# Substitutions in a minibinder against a bacterial YkoF domain protein

The target was a bacterial protein annotated as containing a putative thiamin/hydroxymethyl pyrimidine-binding YkoF domain.

Target sequence: MITTIDISMYPFNKEFKAPILGFIENIQKHKNIKVVPSSTSTIVQGQFVDVMQSIQETISQCHDEFEMAAYVLKIIPGYEALE

Starting minibinder, 67 residues: SLSDEEYLEIIEELAEELKEALMKVKGFTEEEAEELVKWIVENLKVNVSLEQAVNDLEDIIAALESQ

Modelled complex:
Amino acid sequence: MITTIDISMYPFNKEFKAPILGFIENIQKHKNIKVVPSSTSTIVQGQFVDVMQSIQETISQCHDEFEMAAYVLKIIPGYEALE
Amino acid sequence: SLSDEEYLEIIEELAEELKEALMKVKGFTEEEAEELVKWIVENLKVNVSLEQAVNDLEDIIAALESQ
Repeated sequence: MITTIDISMYPFNKEFKAPILGFIENIQKHKNIKVVPSSTSTIVQGQFVDVMQSIQETISQCHDEFEMAAYVLKIIPGYEALE
Repeated sequence: SLSDEEYLEIIEELAEELKEALMKVKGFTEEEAEELVKWIVENLKVNVSLEQAVNDLEDIIAALESQ
């Protein structure tokens, strides 16, 4: 089912804007989902399996590239916020 | 349940606690900690309810202090 996820990132980094921009850059590389970044969160939409896999890969990549961060996800399966 | 004003008071207390934890655990200056905490609190208030922001701040502080 098409799923919408709203993602907020709260880095434990004094240069906190860099990890946020890094997350946005990394998640935007996923071609099988729609990604709409904003100043306060990022909306992703796609098939449930695809959005969950893309988020997992992106969080793992950011954890390796940047310091620890908290992520808050609002997951709405069956909802199409974009289009 | 609590009023919005009561949640805002708790958020202010948790914001101060988070600032102190960032300075103690991560070695931030007071200015660096204040800038990050302001950003975190403002974004939580935009993205979630005040009650959820309290819970998220508590979780963030606990995660930070567990390092």

The site combined strands carrying target Y10, P11 and A70, loops carrying F12, N13, K14 and T40, and the helical residues F16 and I20. Binder helix 2 lay across this surface, while helix 3 met target F12 and A70. Salt bridges joined binder K26 to target E67, and binder E32 to target K14.

All structures here were computed, and every outcome was inferred from them without measurement. Each variant was compared with its parent, the best design up to that point.

## Variant 1: N43→R and D59→L

This pair was predicted to be strongly beneficial, and it became the parent. On binder helix 2, N43 had simply rested against target T40. Arginine kept that contact, lay against target Y10 and hydrogen-bonded to the backbone of target M9, S39 and T40. Nearby, binder L36 gained target F12, W39 and I40 lost their packing with target Y10, and binder N47 exchanged a hydrogen bond to target S8 for a backbone one to K74.

Binder position 59, on helix 3, made no lasting target contact in either form. Arginine, whose long side chain can donate hydrogen bonds to several carbonyls, was the likelier cause, although the substitutions were not separated.

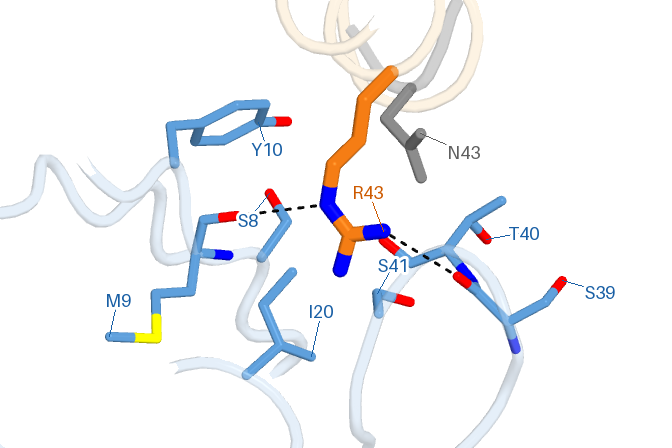
Binder N43→R, with the old side chain in gray and the new in orange, beside target M9, Y10, S39 and T40 in blue. Each close-up shows one of several predicted models, with close polar atoms joined by dashes; a bond that most other predictions lack is treated as absent in the text.

## Variant 2: L36→N and L64→V

Together these were predicted to be deleterious. Binder L36, on helix 2, had touched the rings of target F12 and F16; asparagine gave these up for a hydrogen bond to the target P11 backbone. On helix 3, valine sat against target F12, which L64 had only grazed. The new polar bond probably failed to repay the lost hydrophobic contact.

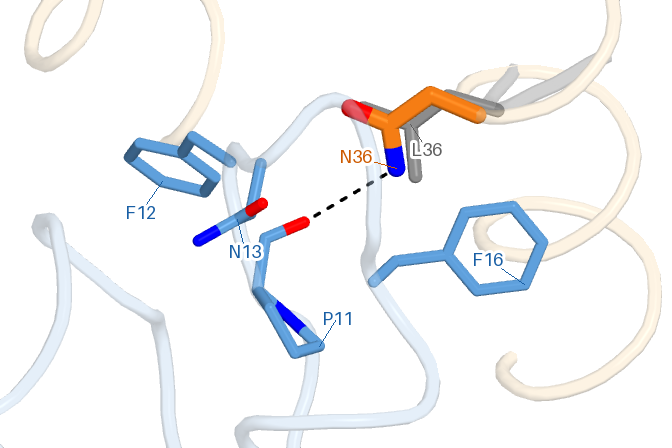
Binder L36→N among target P11, F12, N13 and F16.

## Variant 3: L36→N and R43→N

The prediction was strongly deleterious. The binder could not be placed reliably on the target, so no new contacts could be read. Both the leucine by target F12 and F16 and the backbone-bonding arginine were gone. The steeper fall than in variant 2 suggested that binder R43 mattered, though the variants also differed at position 64.

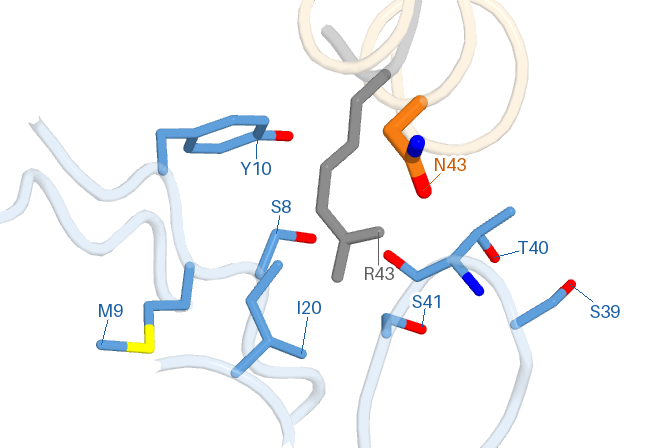
Binder R43→N with target M9, Y10, S39 and T40.

## Variant 4: E35→D and L36→P

These neighboring helix 2 substitutions were predicted to be strongly deleterious, and no dependable complex emerged. Both original residues had leaned on target F16. Aspartate has less reach than glutamate, and proline lacks the amide hydrogen that a helix needs, so the pair may have disturbed the helix along with its contacts.

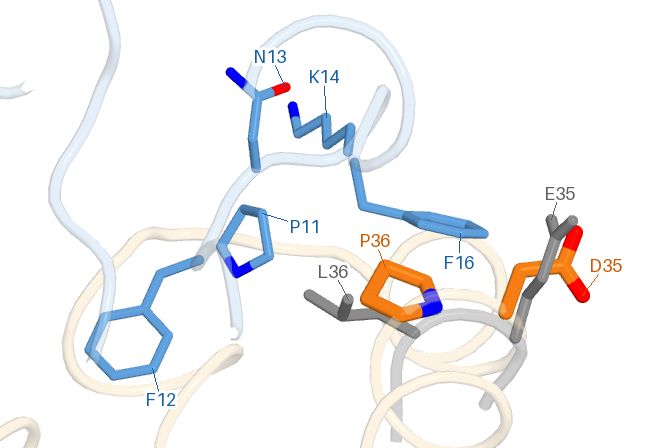
Binder E35→D and L36→P near target F12, K14 and F16.

## Variant 5: L36→I and V46→Y

A strongly deleterious effect was predicted, with the binding arrangement left uncertain. In the parent, L36 met target F12 and F16, and V46, farther along helix 2, met target T40. Isoleucine branches closer to the backbone than leucine, and tyrosine is much bulkier than valine; either might have spoiled the fit.

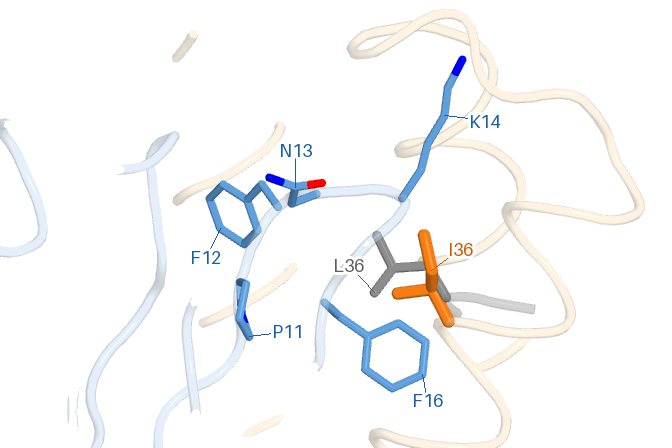
Binder L36→I beside target P11, F12 and F16.

## Variant 6: F28→I and L36→M

This variant was predicted to be deleterious. Binder loop residue F28 had covered target N13 and K14, whereas isoleucine scarcely reached K14. Binder M36 contacted target F12, N13 and K14 but left F16. Although other binder residues gained contacts, staying hydrophobic was apparently insufficient when the shapes changed.

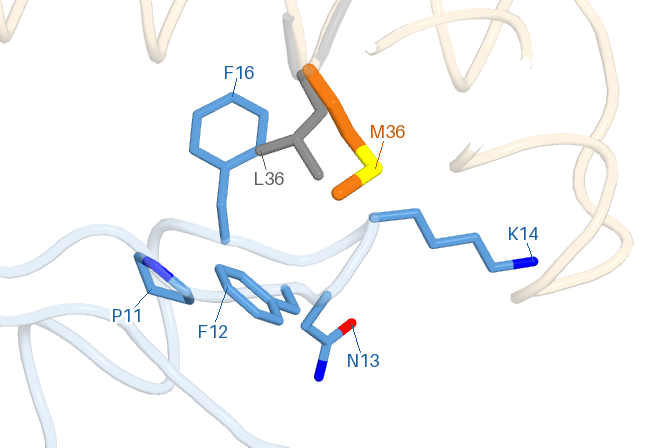
Binder L36→M with target F12, N13, K14 and F16.

## Variant 7: I60→M

This single substitution was predicted to be beneficial and was carried forward. From helix 3, isoleucine had contacted target F12 and A70. Methionine retained both and added target Y10, while binder L64 settled against target F12. The longer, flexible side chain plausibly filled this aromatic patch more completely.

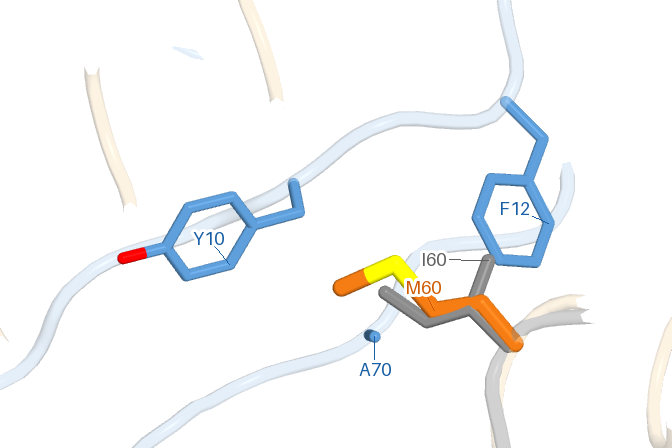
Binder I60→M beside target Y10, F12 and A70.

## Variant 8: L36→Q and N47→D

The combination was predicted to be strongly deleterious. Glutamine kept target F16 and hydrogen-bonded to the P11 backbone, but lost F12. On helix 2, binder N47 had hydrogen-bonded to target Y10 and the T40 backbone. Aspartate lost the T40 bond, gained one to target S8 and formed a salt bridge with K74, but also brought its negative charge close to target D6.

Repulsion and poorer packing may have outweighed the added polar bonds. Binder E35 and V46 lost their contacts too, and neither substitution could be blamed alone.

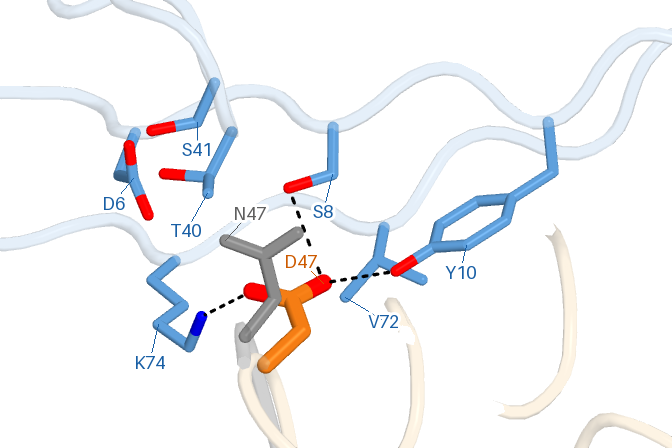
Binder N47→D among target D6, S8, Y10, T40 and K74.

## Variant 9: M60→E

Glutamate here was predicted to be strongly deleterious, leaving no trustworthy model of the complex. Methionine had occupied the largely nonpolar patch of target Y10, F12 and A70, where isoleucine had also been tolerated. Burying a carboxylate there would probably strip away its water without supplying a countercharge.

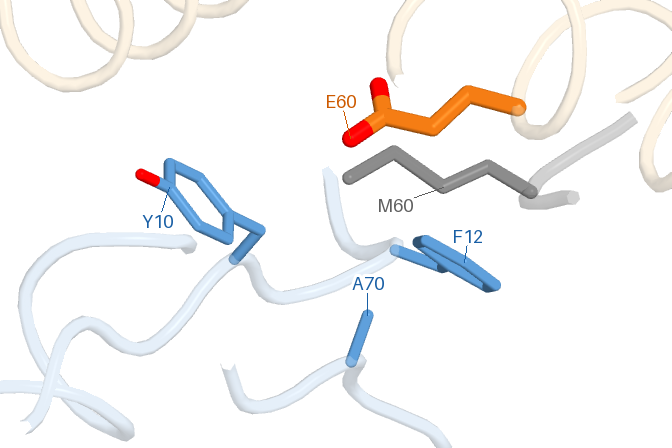
Binder M60→E with target Y10, F12 and A70.

## Variant 10: E32→Y and W39→M

These helix 2 changes were predicted to be deleterious. Tyrosine sacrificed the salt bridge to target K14, though it hydrogen-bonded to the backbone of N13, K14 and F16. Binder W39 had spanned target P11, F16 and I20; methionine no longer reached P11, and binder L36 slipped from target F12. The cost could have come from losing the charge pair, the broad indole ring or both.

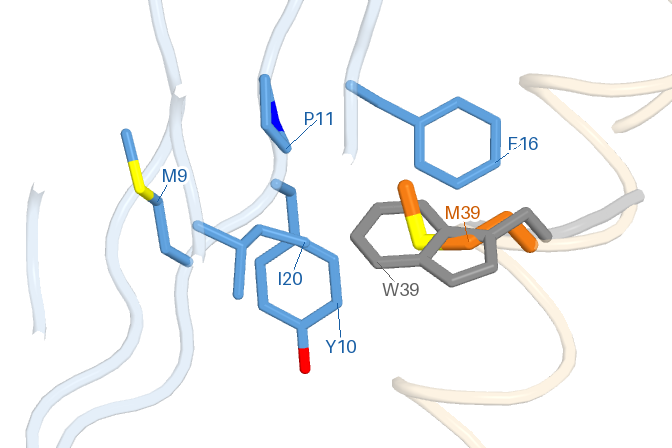
Binder W39→M near target P11, F16 and I20.

## Variant 11: I40→A

Shortening this helix 2 side chain was predicted to be neutral, and the parent was retained. Isoleucine had only brushed target Y10 and P11, and alanine still brushed Y10, against which binder W39 now rested. There seemed to be little contact to lose.

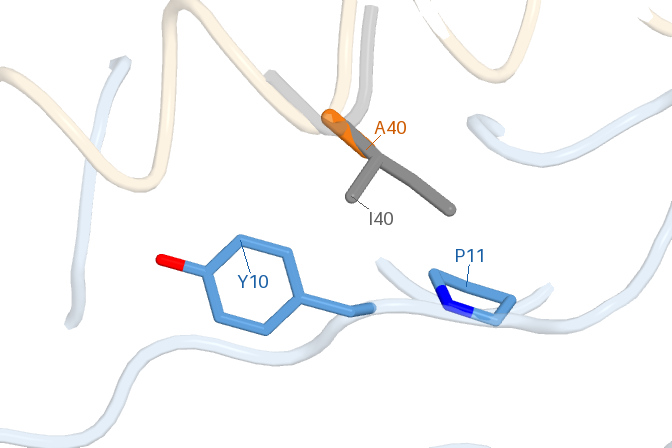
Binder I40→A beside target Y10 and P11.

## Variant 12: V37→A and D56→T

The pair was predicted to be beneficial, and both substitutions entered the parent. Binder position 37, on helix 2, had no persistent target contact before or after. Position 56, on helix 3, skimmed target V72 as either aspartate or threonine. The contacts did not explain the gain.

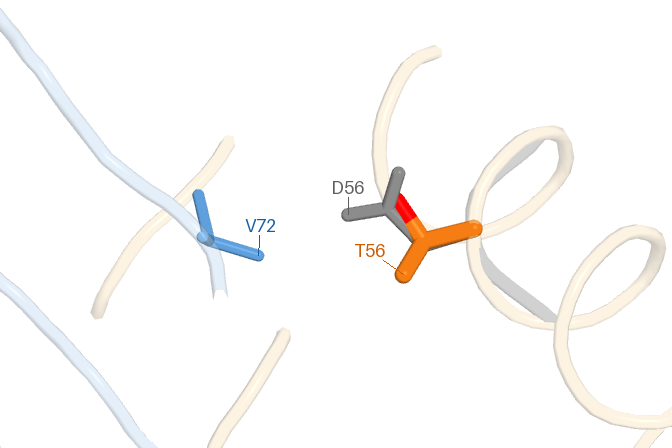
Binder D56→T next to target V72.

## Variant 13: F28→M and V46→A

The predicted effect was neutral, so neither change was kept. Binder F28 by now touched target F12 as well as N13 and K14, and methionine preserved the latter two contacts. Alanine, like valine, met target T40. Both positions apparently tolerated a slimmer residue that maintained most of the packing.

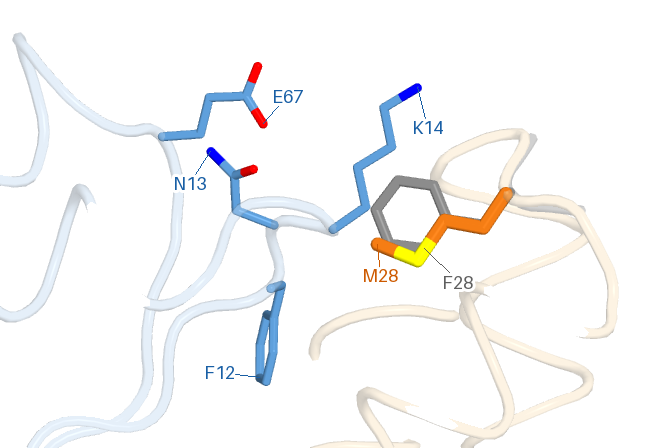
Binder F28→M with target F12, N13, K14 and E67.

## Variant 14: L36→I

On its own, this substitution was predicted to be deleterious. Isoleucine contacted target N13 and K14 in place of F12 and F16, and a new contact from binder I40 to target F12 did not make up the difference. Since leucine and isoleucine are isomers, the result pointed to shape. The larger loss in variant 5 hinted that V46→Y had added harm, although that parent was different.

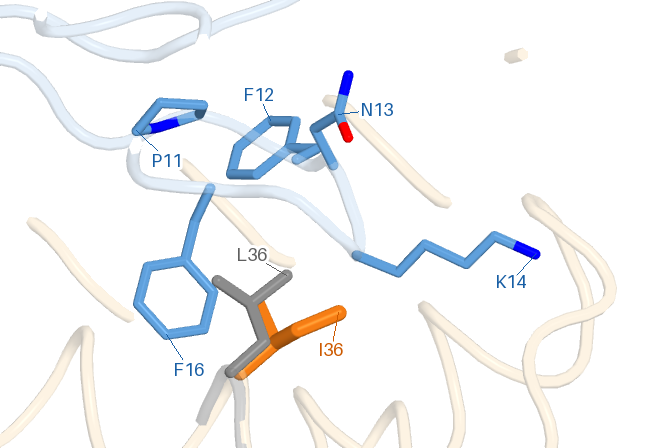
Binder L36→I among target F12, N13, K14 and F16.

## Variant 15: W39→M and N47→L

This pairing was predicted to be strongly deleterious. Methionine held target F16 but lost P11 and I20. Leucine lay against target T40 and kept the main-chain bond to K74, yet could not reproduce asparagine's hydrogen bonds to target Y10 and T40. Together with variant 8, this suggested a preference for a neutral polar residue at binder position 47, although that position was never changed alone.

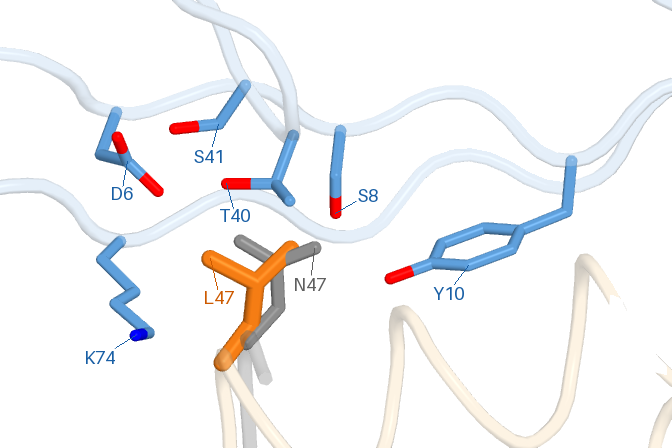
Binder N47→L near target S8, Y10, T40 and K74.

## Variant 16: I40→M

Methionine at this position was predicted to be neutral and was not adopted. It packed against target Y10 and F12, which isoleucine had hardly reached, and binder W39 and Q67 gained target Y10 and M68, respectively. The extra contacts brought no evident advantage, consistent with a permissive position that had also accepted alanine.

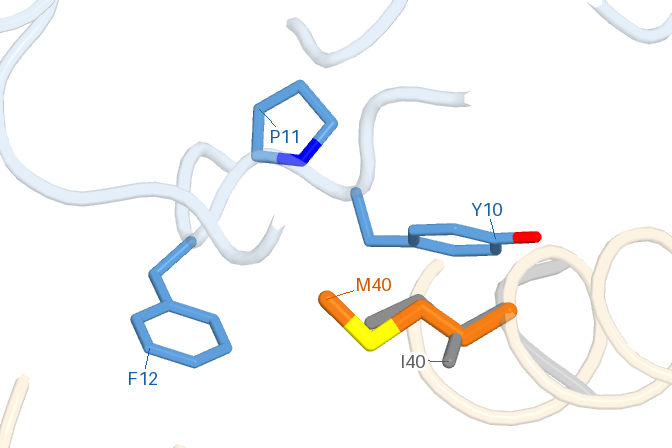
Binder I40→M beside target Y10, P11 and F12.

## The final design

The best design was variant 12, carrying V37→A, N43→R, D56→T, D59→L and I60→M. Relative to the start, this set was predicted to be strongly beneficial, and the interface was modelled with confidence.

Final sequence: SLSDEEYLEIIEELAEELKEALMKVKGFTEEEAEELAKWIVERLKVNVSLEQAVNTLELMIAALESQ

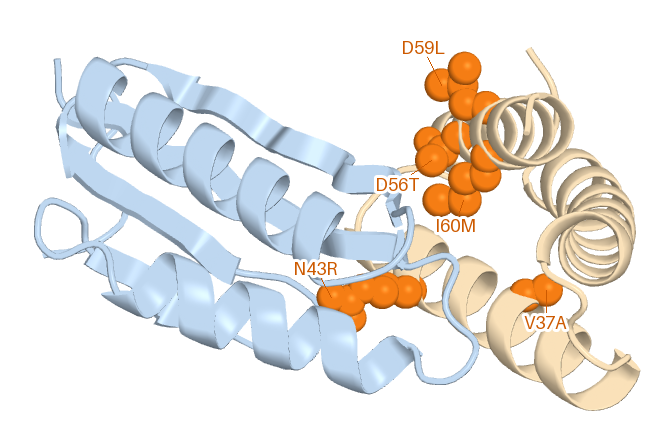
The whole final complex, with the target in pale blue, the binder in pale orange and side chains that differ from the start as orange spheres.

## What the target wanted from a binder

The predictions favored well-shaped hydrophobic side chains on the target's aromatic surface: binder L36 against target F12 and F16, binder W39 across target P11, F16 and I20, and binder M60 against target Y10, F12 and A70. Alongside these, they favored hydrogen bonding from binder R43 to the target backbone at M9, S39 and T40, and from binder N47 to target Y10 and T40. The salt bridges from binder K26 and E32 remained. Evidence was clearest for binder positions 36 and 60, which were changed singly.

Binder position 40 was permissive, and methionine at 28 with alanine at 46 was tolerated. The predictions disfavored a negative charge at 60 and every variant that replaced L36. On the weaker evidence of paired substitutions, they also argued against shrinking W39 or R43, a bulky ring at 46, and an acidic or nonpolar side chain at 47.